User: How can a nanobody hold on to a site where aromatic and aliphatic side chains sit among acidic groups and exposed backbone? It has to cover the greasy parts without leaving polar groups buried and unpaired. The target is a putative pterin-4-alpha-carbinolamine dehydratase from Actinomycetota.

Target sequence: MAWTKDGETLRRSIEAPDFPTAILIVDRVAEEAEKMNHHPDIDIRWRTLHFALTTHDAGGLTDLDYRLAERIDEIARSHGA

Starting nanobody: EVQLVESGGGVVQPGGSLRLSCAASGFTVNDYIMSWVRQAPGKGPEWVSSITPGKGLLLYADSVKGRFTISRDNSKNTLYLQMNSLRPEDTALYYCARDIVKNGLILQDYSSQGTLVTVSS

This is the structural model for those sequences.
């Protein structure tokens, strides 16, 4: 469960058990992002998801990025990833 | 009184391993974002790794991912950095830091003095 800090961006790649599960993870992450009013960049490569988090108007990382990263990890874990 | 005291630095050959320790007093490490930072000769500080409170996210700079592992031992109030597959470019002064969240921003408020790691043949 490791994220990479690349400059002012947190990055994580998650491999889902299959493509429908990858899409389900994305939908759950979207629900959390809307609740937080804080959104990740998401790149979907078949069943592999690449997440990138930053706070654009702060010019870097904030507590919201770390909180969203925790939620993404929890969601992925709950879906077998 | 907040104190961070690091140890475990030294000279090692390329491909070798070292484990750094950072003993904390005056606060509970599990309550804060704790980080390792390094400063190579003639360069500015480079963030290496962090661990967040509680169950903890583990975060790594791309340059060390897969080779370094951050951990903590809450019973000893101590932060660790396991460094494997060391390379000459890992040569630096390594120190640990405590970060706080203030107004949504992440700020370093305490750091240790540092321990030198030298990787050379």
């Amino acid at each position: 469960m490791a994220w990479t800090k690349d400059g002012e961006t947190l990055r994580r790649s998650i491999e889902a058990p299959d493509f429908p599960t990858a899409i389900l993870i994305v939908d759950r992450v979207a629900e959390e992002a809307e609740k937080m009013n804080h959104h990740p960049d998401i790149d979907i490569r078949w069943r592999t998801l690449h997440f990138a988090l930053t706070t654009h108007d702060a010019g870097g990382l904030t507590d919201l990025d770390y909180r969203l990263a925790e939620r993404i990890d929890e969601i992925a874990r709950s879906h077998g990833a | 009184e907040v104190q961070l005291v690091e140890s475990g630095g030294g000279v090692v050959q390329p491909g070798g391993s070292l484990r750094l320790s950072c003993a904390a007093s005056g606060f509970t490490v599990n309550d804060y974002i704790m980080s390792w930072v390094r400063q190579a000769p003639g360069k500015g500080p480079e963030w290496v790794s962090s661990i967040t409170p509680g169950k903890g996210l583990l975060l790594y700079a791309d340059s060390v991912k897969g080779r370094f592992t951050i951990s903590r031992d809450n019973s000893k109030n101590t932060l660790y950095l396991q460094m494997n597959s060391l390379r000459p470019e890992d040569t630096a002064l390594y120190y640990c830091a405590r970060d706080i969240v203030k107004n949504g921003l992440i700020l370093q408020d305490y750091s240790s003095q540092g321990t030198l790691v030298t990787v050379s043949s």

Reply: All the structures and outcomes here are computed predictions, judged at the interface, and none is measured. In the starting model, the nanobody's Ile33, Thr52 and Ile106 surround Tyr66 on a target helix. Its Leu57 and Leu59 lie against the target's Trp3, while its Leu58 and Tyr60 form backbone hydrogen bonds with the target's N-terminal segment. From the long CDR3 binding loop, Val101 and Gly104 meet the target's Asp63.

User: What does Leu59Phe + Val101Tyr do to the nanobody?

Reply: It is expected to make a weaker binder than the start. Leu59 originally touches the target's Trp3 and Leu10, and Val101 its Asp63. The aromatic replacements may be too bulky, but the design cannot be placed reliably on the target, and neither substitution can be singled out.

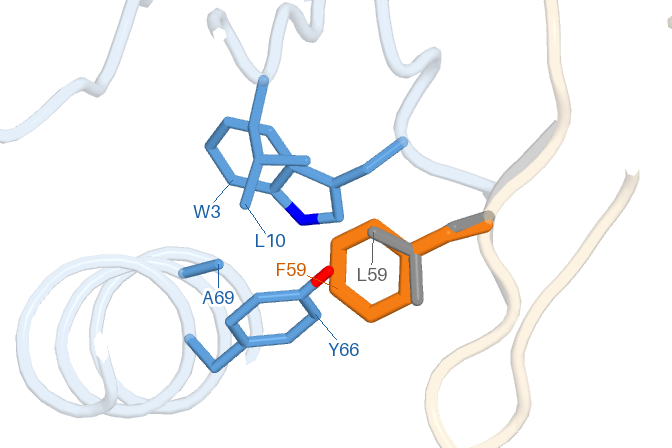
Leu59Phe is shown with the old side chain in gray, the new one in orange, and target residues Trp3, Leu10, Tyr66 and Ala69 in blue. Each close-up shows one of several predicted models, with close polar atoms joined by dashes; some don't hold up in repeat predictions, and the text doesn't count them.

User: What about Lys102Arg?

Reply: It comes out level in the prediction, so the starting design stays. Lys102 has no lasting contact with the target, and arginine keeps its positive charge, which may be why little changes. How this design sits on the target is uncertain.

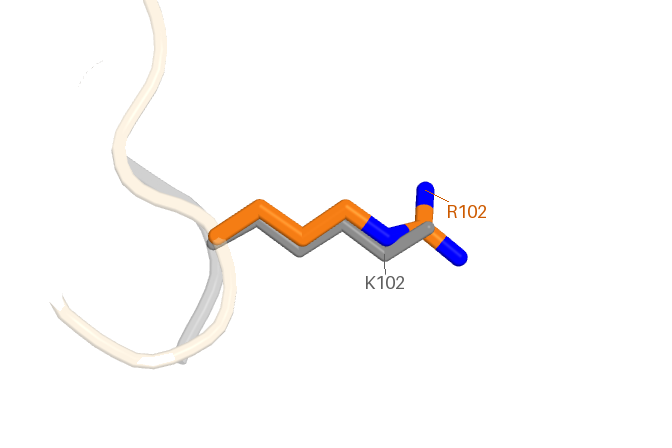
Lys102Arg is shown, with no target residue near enough to draw.

User: And Ile33Val?

Reply: This design falls behind the start in the prediction. Ile33 rests against the target's Tyr66, and valine is one carbon smaller. It may reach the ring less well, though there is no dependable model of the complex to confirm that.

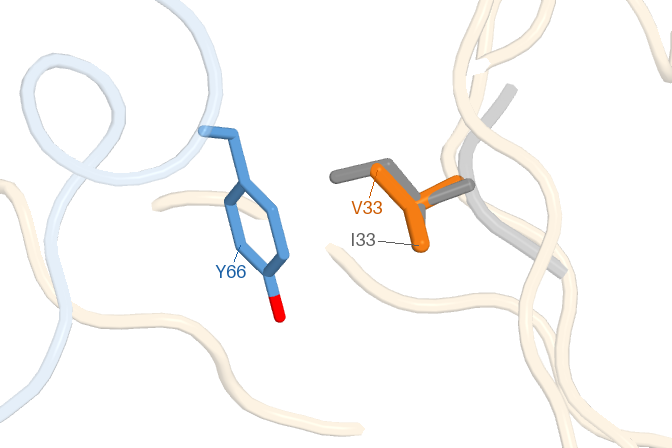
Ile33Val is shown beside the target's Tyr66.

User: How does Val101Arg + Ile106Thr fare?

Reply: A weaker binder than the start is expected. Val101 touches the target's Asp63, and Ile106 covers its Thr62 and Tyr66. Arginine could in principle pair with aspartate, but the modelled arrangement is too doubtful to show this. Its bulk, or threonine's polarity beside the ring, could be the cost.

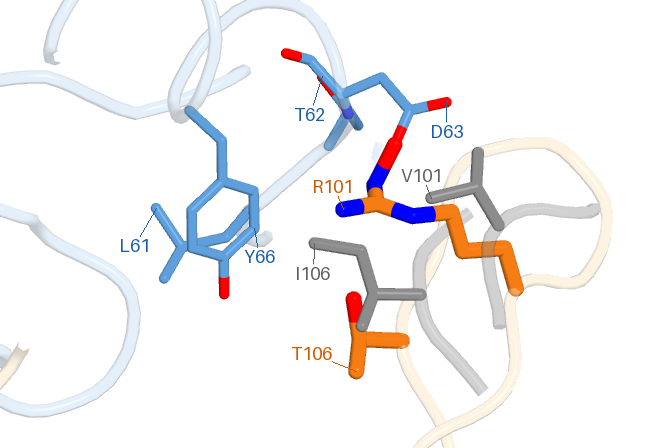
Val101Arg + Ile106Thr is shown with target residues Leu61, Thr62, Asp63 and Tyr66.

User: What happens with Thr52Asn + Val101His?

Reply: The prediction puts it behind the starting design. Both substitutions remove compact, branched side chains, which lie against the target's Tyr66 and Asp63 respectively. Shape may matter at either spot, but the new contacts are unresolved.

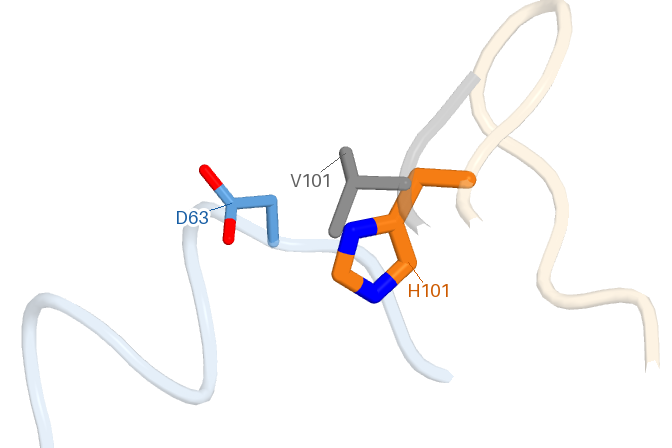
Val101His is laid onto the earlier design's pose, beside the target's Asp63.

User: And Thr52Arg by itself?

Reply: It is expected to bind more weakly than the start. Threonine sits against the target's Tyr66, where a long, charged side chain may not fit. Although that helix carries acidic residues, no trustworthy pose emerges to show arginine pairing with them.

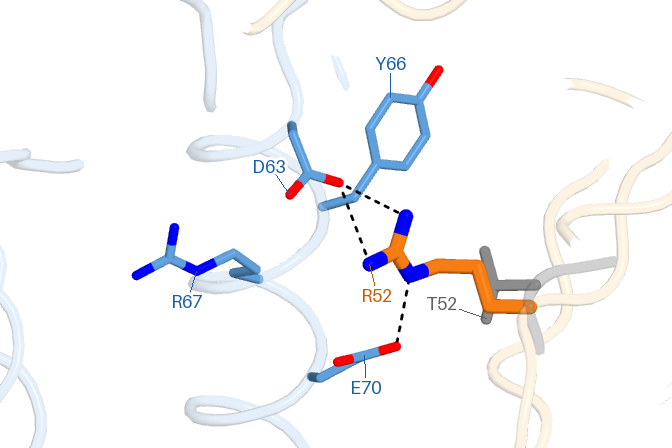
Thr52Arg is shown with target residues Asp63, Tyr66, Arg67 and Glu70.

User: What does Leu57Arg do?

Reply: It comes out behind the start in the prediction. Leu57 spans the target's Trp3 and the helix residues Ala69 and Glu70. Arginine's placement is unclear, but it plausibly suits this partly nonpolar patch less well than leucine, despite the nearby glutamate.

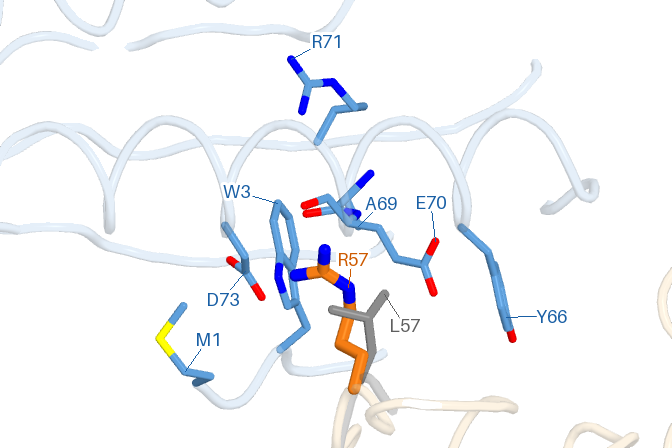
Leu57Arg is laid onto the earlier design's pose, with target residues including Trp3, Ala69, Glu70 and Asp73.

User: How about Leu105Val?

Reply: The expected result is a weaker binder than the start. Leu105 makes no consistent contact in the starting model, and the new design has no reliable pose, so the contacts do not explain this.

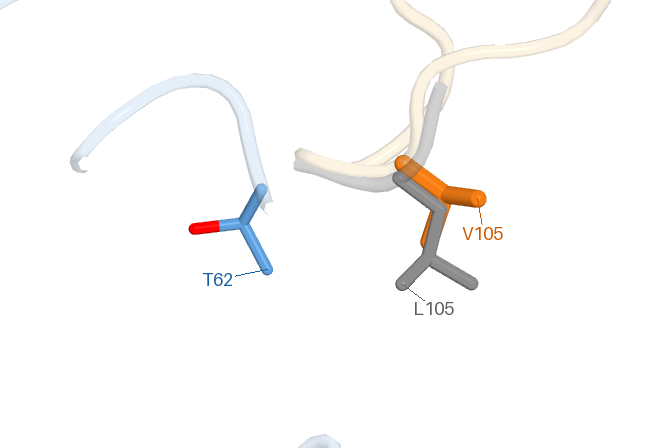
Leu105Val is shown near the target's Thr62.

User: What comes of Gly104Tyr?

Reply: Predicted binding is about the same as for the start, so glycine stays. Tyrosine preserves the backbone hydrogen bond to the target's Asp63 and adds a contact with its Leu64. There appears to be room for a ring, but an extra contact need not bring a net gain.

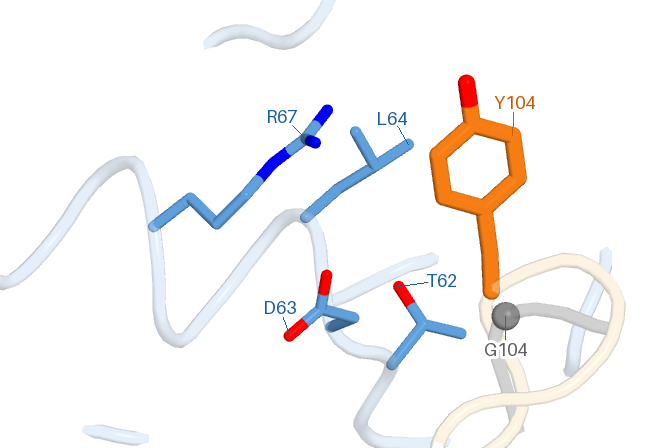
Gly104Tyr is shown with target residues Thr62, Asp63, Leu64 and Arg67.

User: And Leu57Thr + Val101Thr?

Reply: This pair trails the start in the prediction. Threonine offers less nonpolar surface than Leu57 does to the target's Trp3 and Ala69, and it swaps a methyl of Val101 for a hydroxyl near the target's Asp63. Either might hurt, and the new geometry is too uncertain to say which.

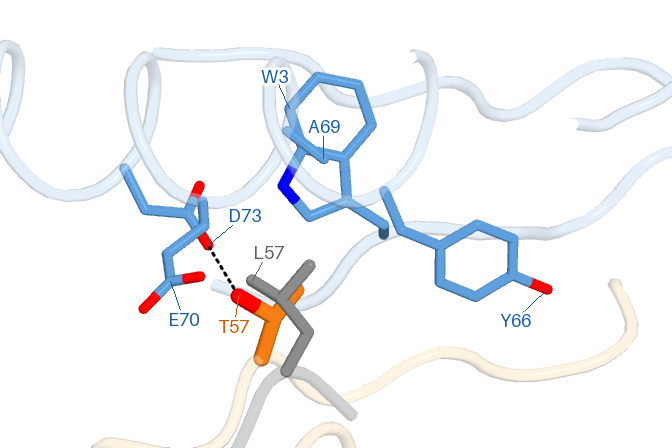
Leu57Thr is shown with target residues Trp3, Tyr66, Ala69, Glu70 and Asp73.

User: What is the outcome for Thr52Lys + Leu59Trp?

Reply: It is expected to be a weaker binder than the starting nanobody. Larger side chains replace Thr52, beside the target's Tyr66, and Leu59, against its Trp3 and Leu10. Crowding would fit the earlier designs at both positions, but without a settled pose it remains an inference.

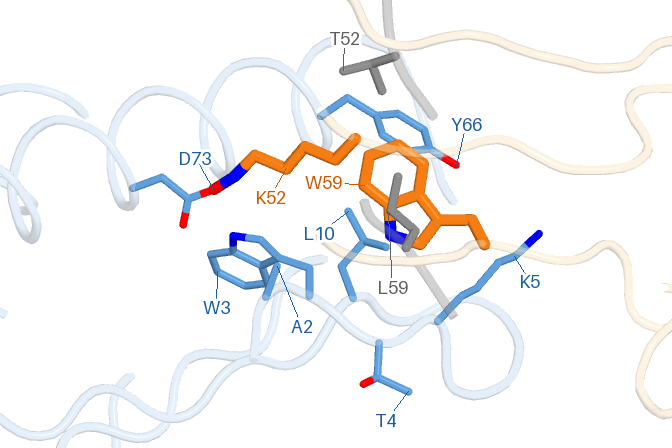
Thr52Lys + Leu59Trp is shown with target residues including Trp3, Lys5, Leu10 and Tyr66.

User: What about Leu58Ile?

Reply: The prediction has it roughly even with the start, and it is not carried forward. The hydrogen bond to the target's Trp3 survives, as a backbone bond can when the side chain changes. Isoleucine also touches the target's Ala2, while the nanobody's Ile33 loses contact with the target's Tyr66, so gain and loss may cancel.

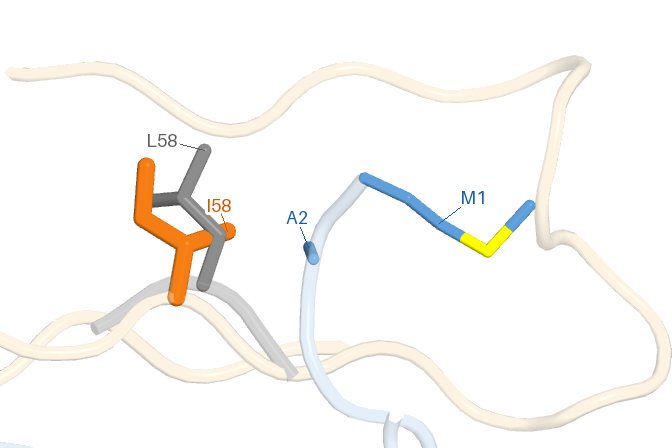
Leu58Ile is shown with the target's Met1 and Ala2.

User: How does Gly54Lys + Ile106Val turn out?

Reply: It comes out far ahead in the prediction and becomes the best design so far. Val106 keeps isoleucine's contacts with the target's Thr62 and Tyr66 and adds a backbone hydrogen bond with its Leu61. Perhaps the smaller side chain lets the backbones approach. Lys54, like the glycine before it, has no steady partner on the target.

Elsewhere, the nanobody's Lys55 gains a salt bridge to the target's Glu74, and its Trp47 and Leu57 reach the target's Thr4 and Asp73 respectively. Backbone bonds from Leu58 to the target's Trp3 and from Tyr60 to its Lys5 disappear, as does Leu59's contact with its Leu10. This suggests that the nanobody shifts on the site, and neither substitution can take the credit alone.

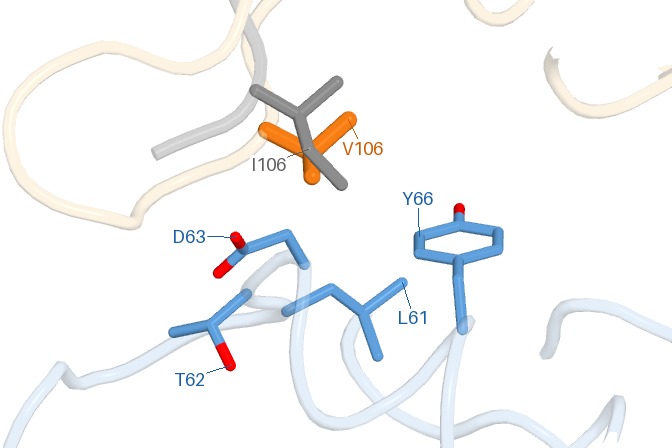
Ile106Val is shown with target residues Leu61, Thr62, Asp63 and Tyr66.

User: With that pair in place, what does Ile33Met + Leu57Trp do?

Reply: It is expected to give a far weaker binder than the best design so far. Ile33 touches the target's Tyr66, and Leu57 fits among its Trp3, Ala69, Glu70 and Asp73. Flexible methionine or bulky tryptophan could spoil that fit, though neither can be positioned with confidence.

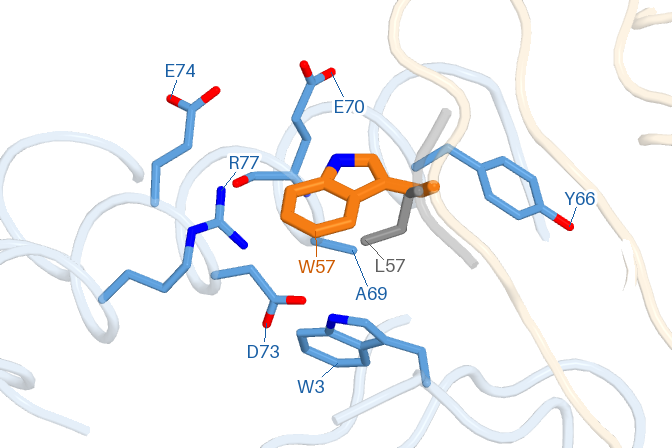
Leu57Trp is shown with target residues including Trp3, Ala69, Glu70 and Asp73.

User: And Leu57Tyr alone?

Reply: It lands far behind the best design so far in the prediction. Tyrosine's contacts are unknown, but its rigid ring and hydroxyl may not suit the space between the target's Trp3 and helix. A preference for a medium-sized aliphatic side chain would fit every replacement of Leu57.

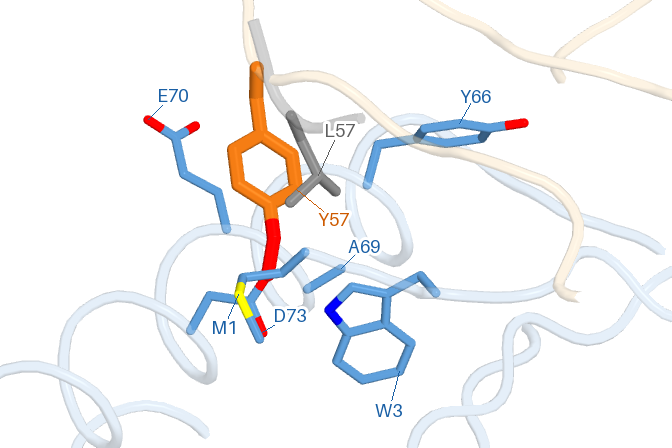
Leu57Tyr is shown with target residues including Trp3, Tyr66, Ala69 and Glu70.

User: What happens with Ile33Arg?

Reply: A much weaker binder than the best design so far is expected. A long, charged side chain replaces a nonpolar contact with the target's Tyr66, and no convincing arrangement emerges. Together with the valine result, this suggests that both size and nonpolar character matter here.

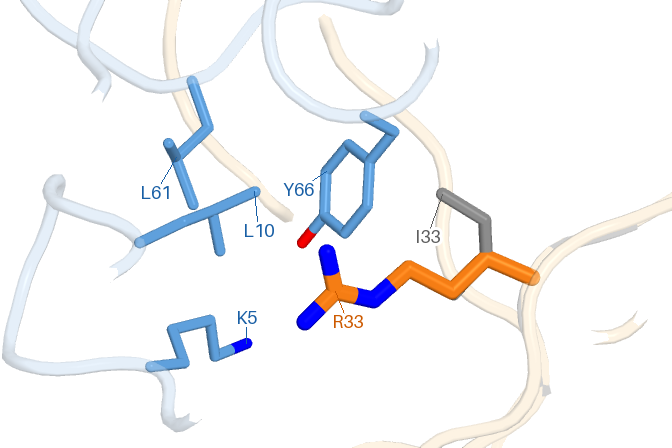
Ile33Arg is laid onto the earlier design's pose, with target residues Lys5, Leu10, Leu61 and Tyr66.

User: How about Gln108Glu?

Reply: It is expected to be a stronger binder than the best design so far, and it is kept. Neither glutamine nor glutamate holds a steady contact with the target. However, the nanobody's Leu59 regains the target's Leu10, and its Val106 now nestles against the target's Leu61. The new charge may act indirectly through the loop's shape, but the contacts do not show how.

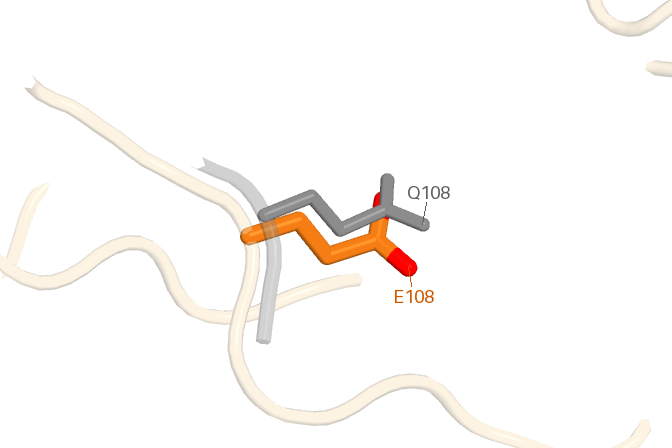
Gln108Glu is shown, with no target residue close enough to appear.

User: Which design is best overall?

Reply: The one carrying Gly54Lys + Ile106Val + Gln108Glu. It comes out far ahead of the start in the prediction, with moderate confidence in its modelled interface.

Its sequence: EVQLVESGGGVVQPGGSLRLSCAASGFTVNDYIMSWVRQAPGKGPEWVSSITPKKGLLLYADSVKGRFTISRDNSKNTLYLQMNSLRPEDTALYYCARDIVKNGLVLEDYSSQGTLVTVSS

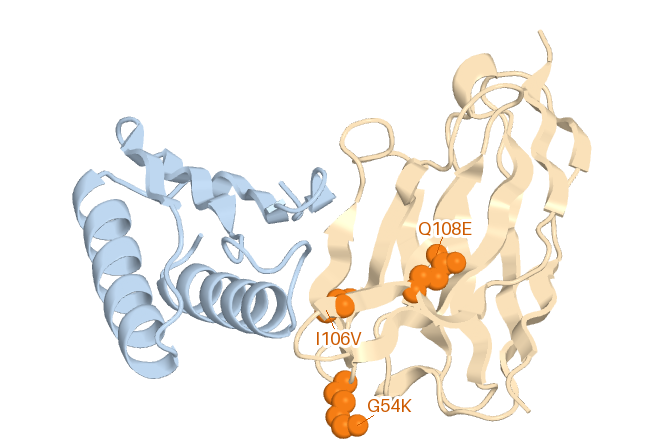
The whole final complex is shown with the target in pale blue, the nanobody in pale orange, and the side chains that differ from the start as orange spheres.

User: So what does this target want from a binder?

Reply: The predictions favor modestly sized aliphatic side chains around the target's aromatic rings. In the final model, the nanobody's Ile33, Leu59 and Val106 meet the target's Tyr66, while Leu57 and Leu59 cover its Trp3. Backbone hydrogen bonds flank this core, joining the nanobody's Tyr60, Gly104 and Val106 to the target's Trp3, Asp63 and Leu61 respectively. Along the acidic helix, the nanobody's Thr52 hydrogen-bonds to Glu70 and its Lys55 pairs with Glu74.

The predictions also favor keeping Lys54 and Val106 together, along with Glu108 and Leu105, which now lies against the target's Ala58 and Gly60. They argue against shortening Ile33, putting an aromatic ring at position 57, or placing arginine at 33, 52 or 57 simply because the site is acidic. Leu59 and Val101 look worth keeping too, although that evidence comes only from paired substitutions.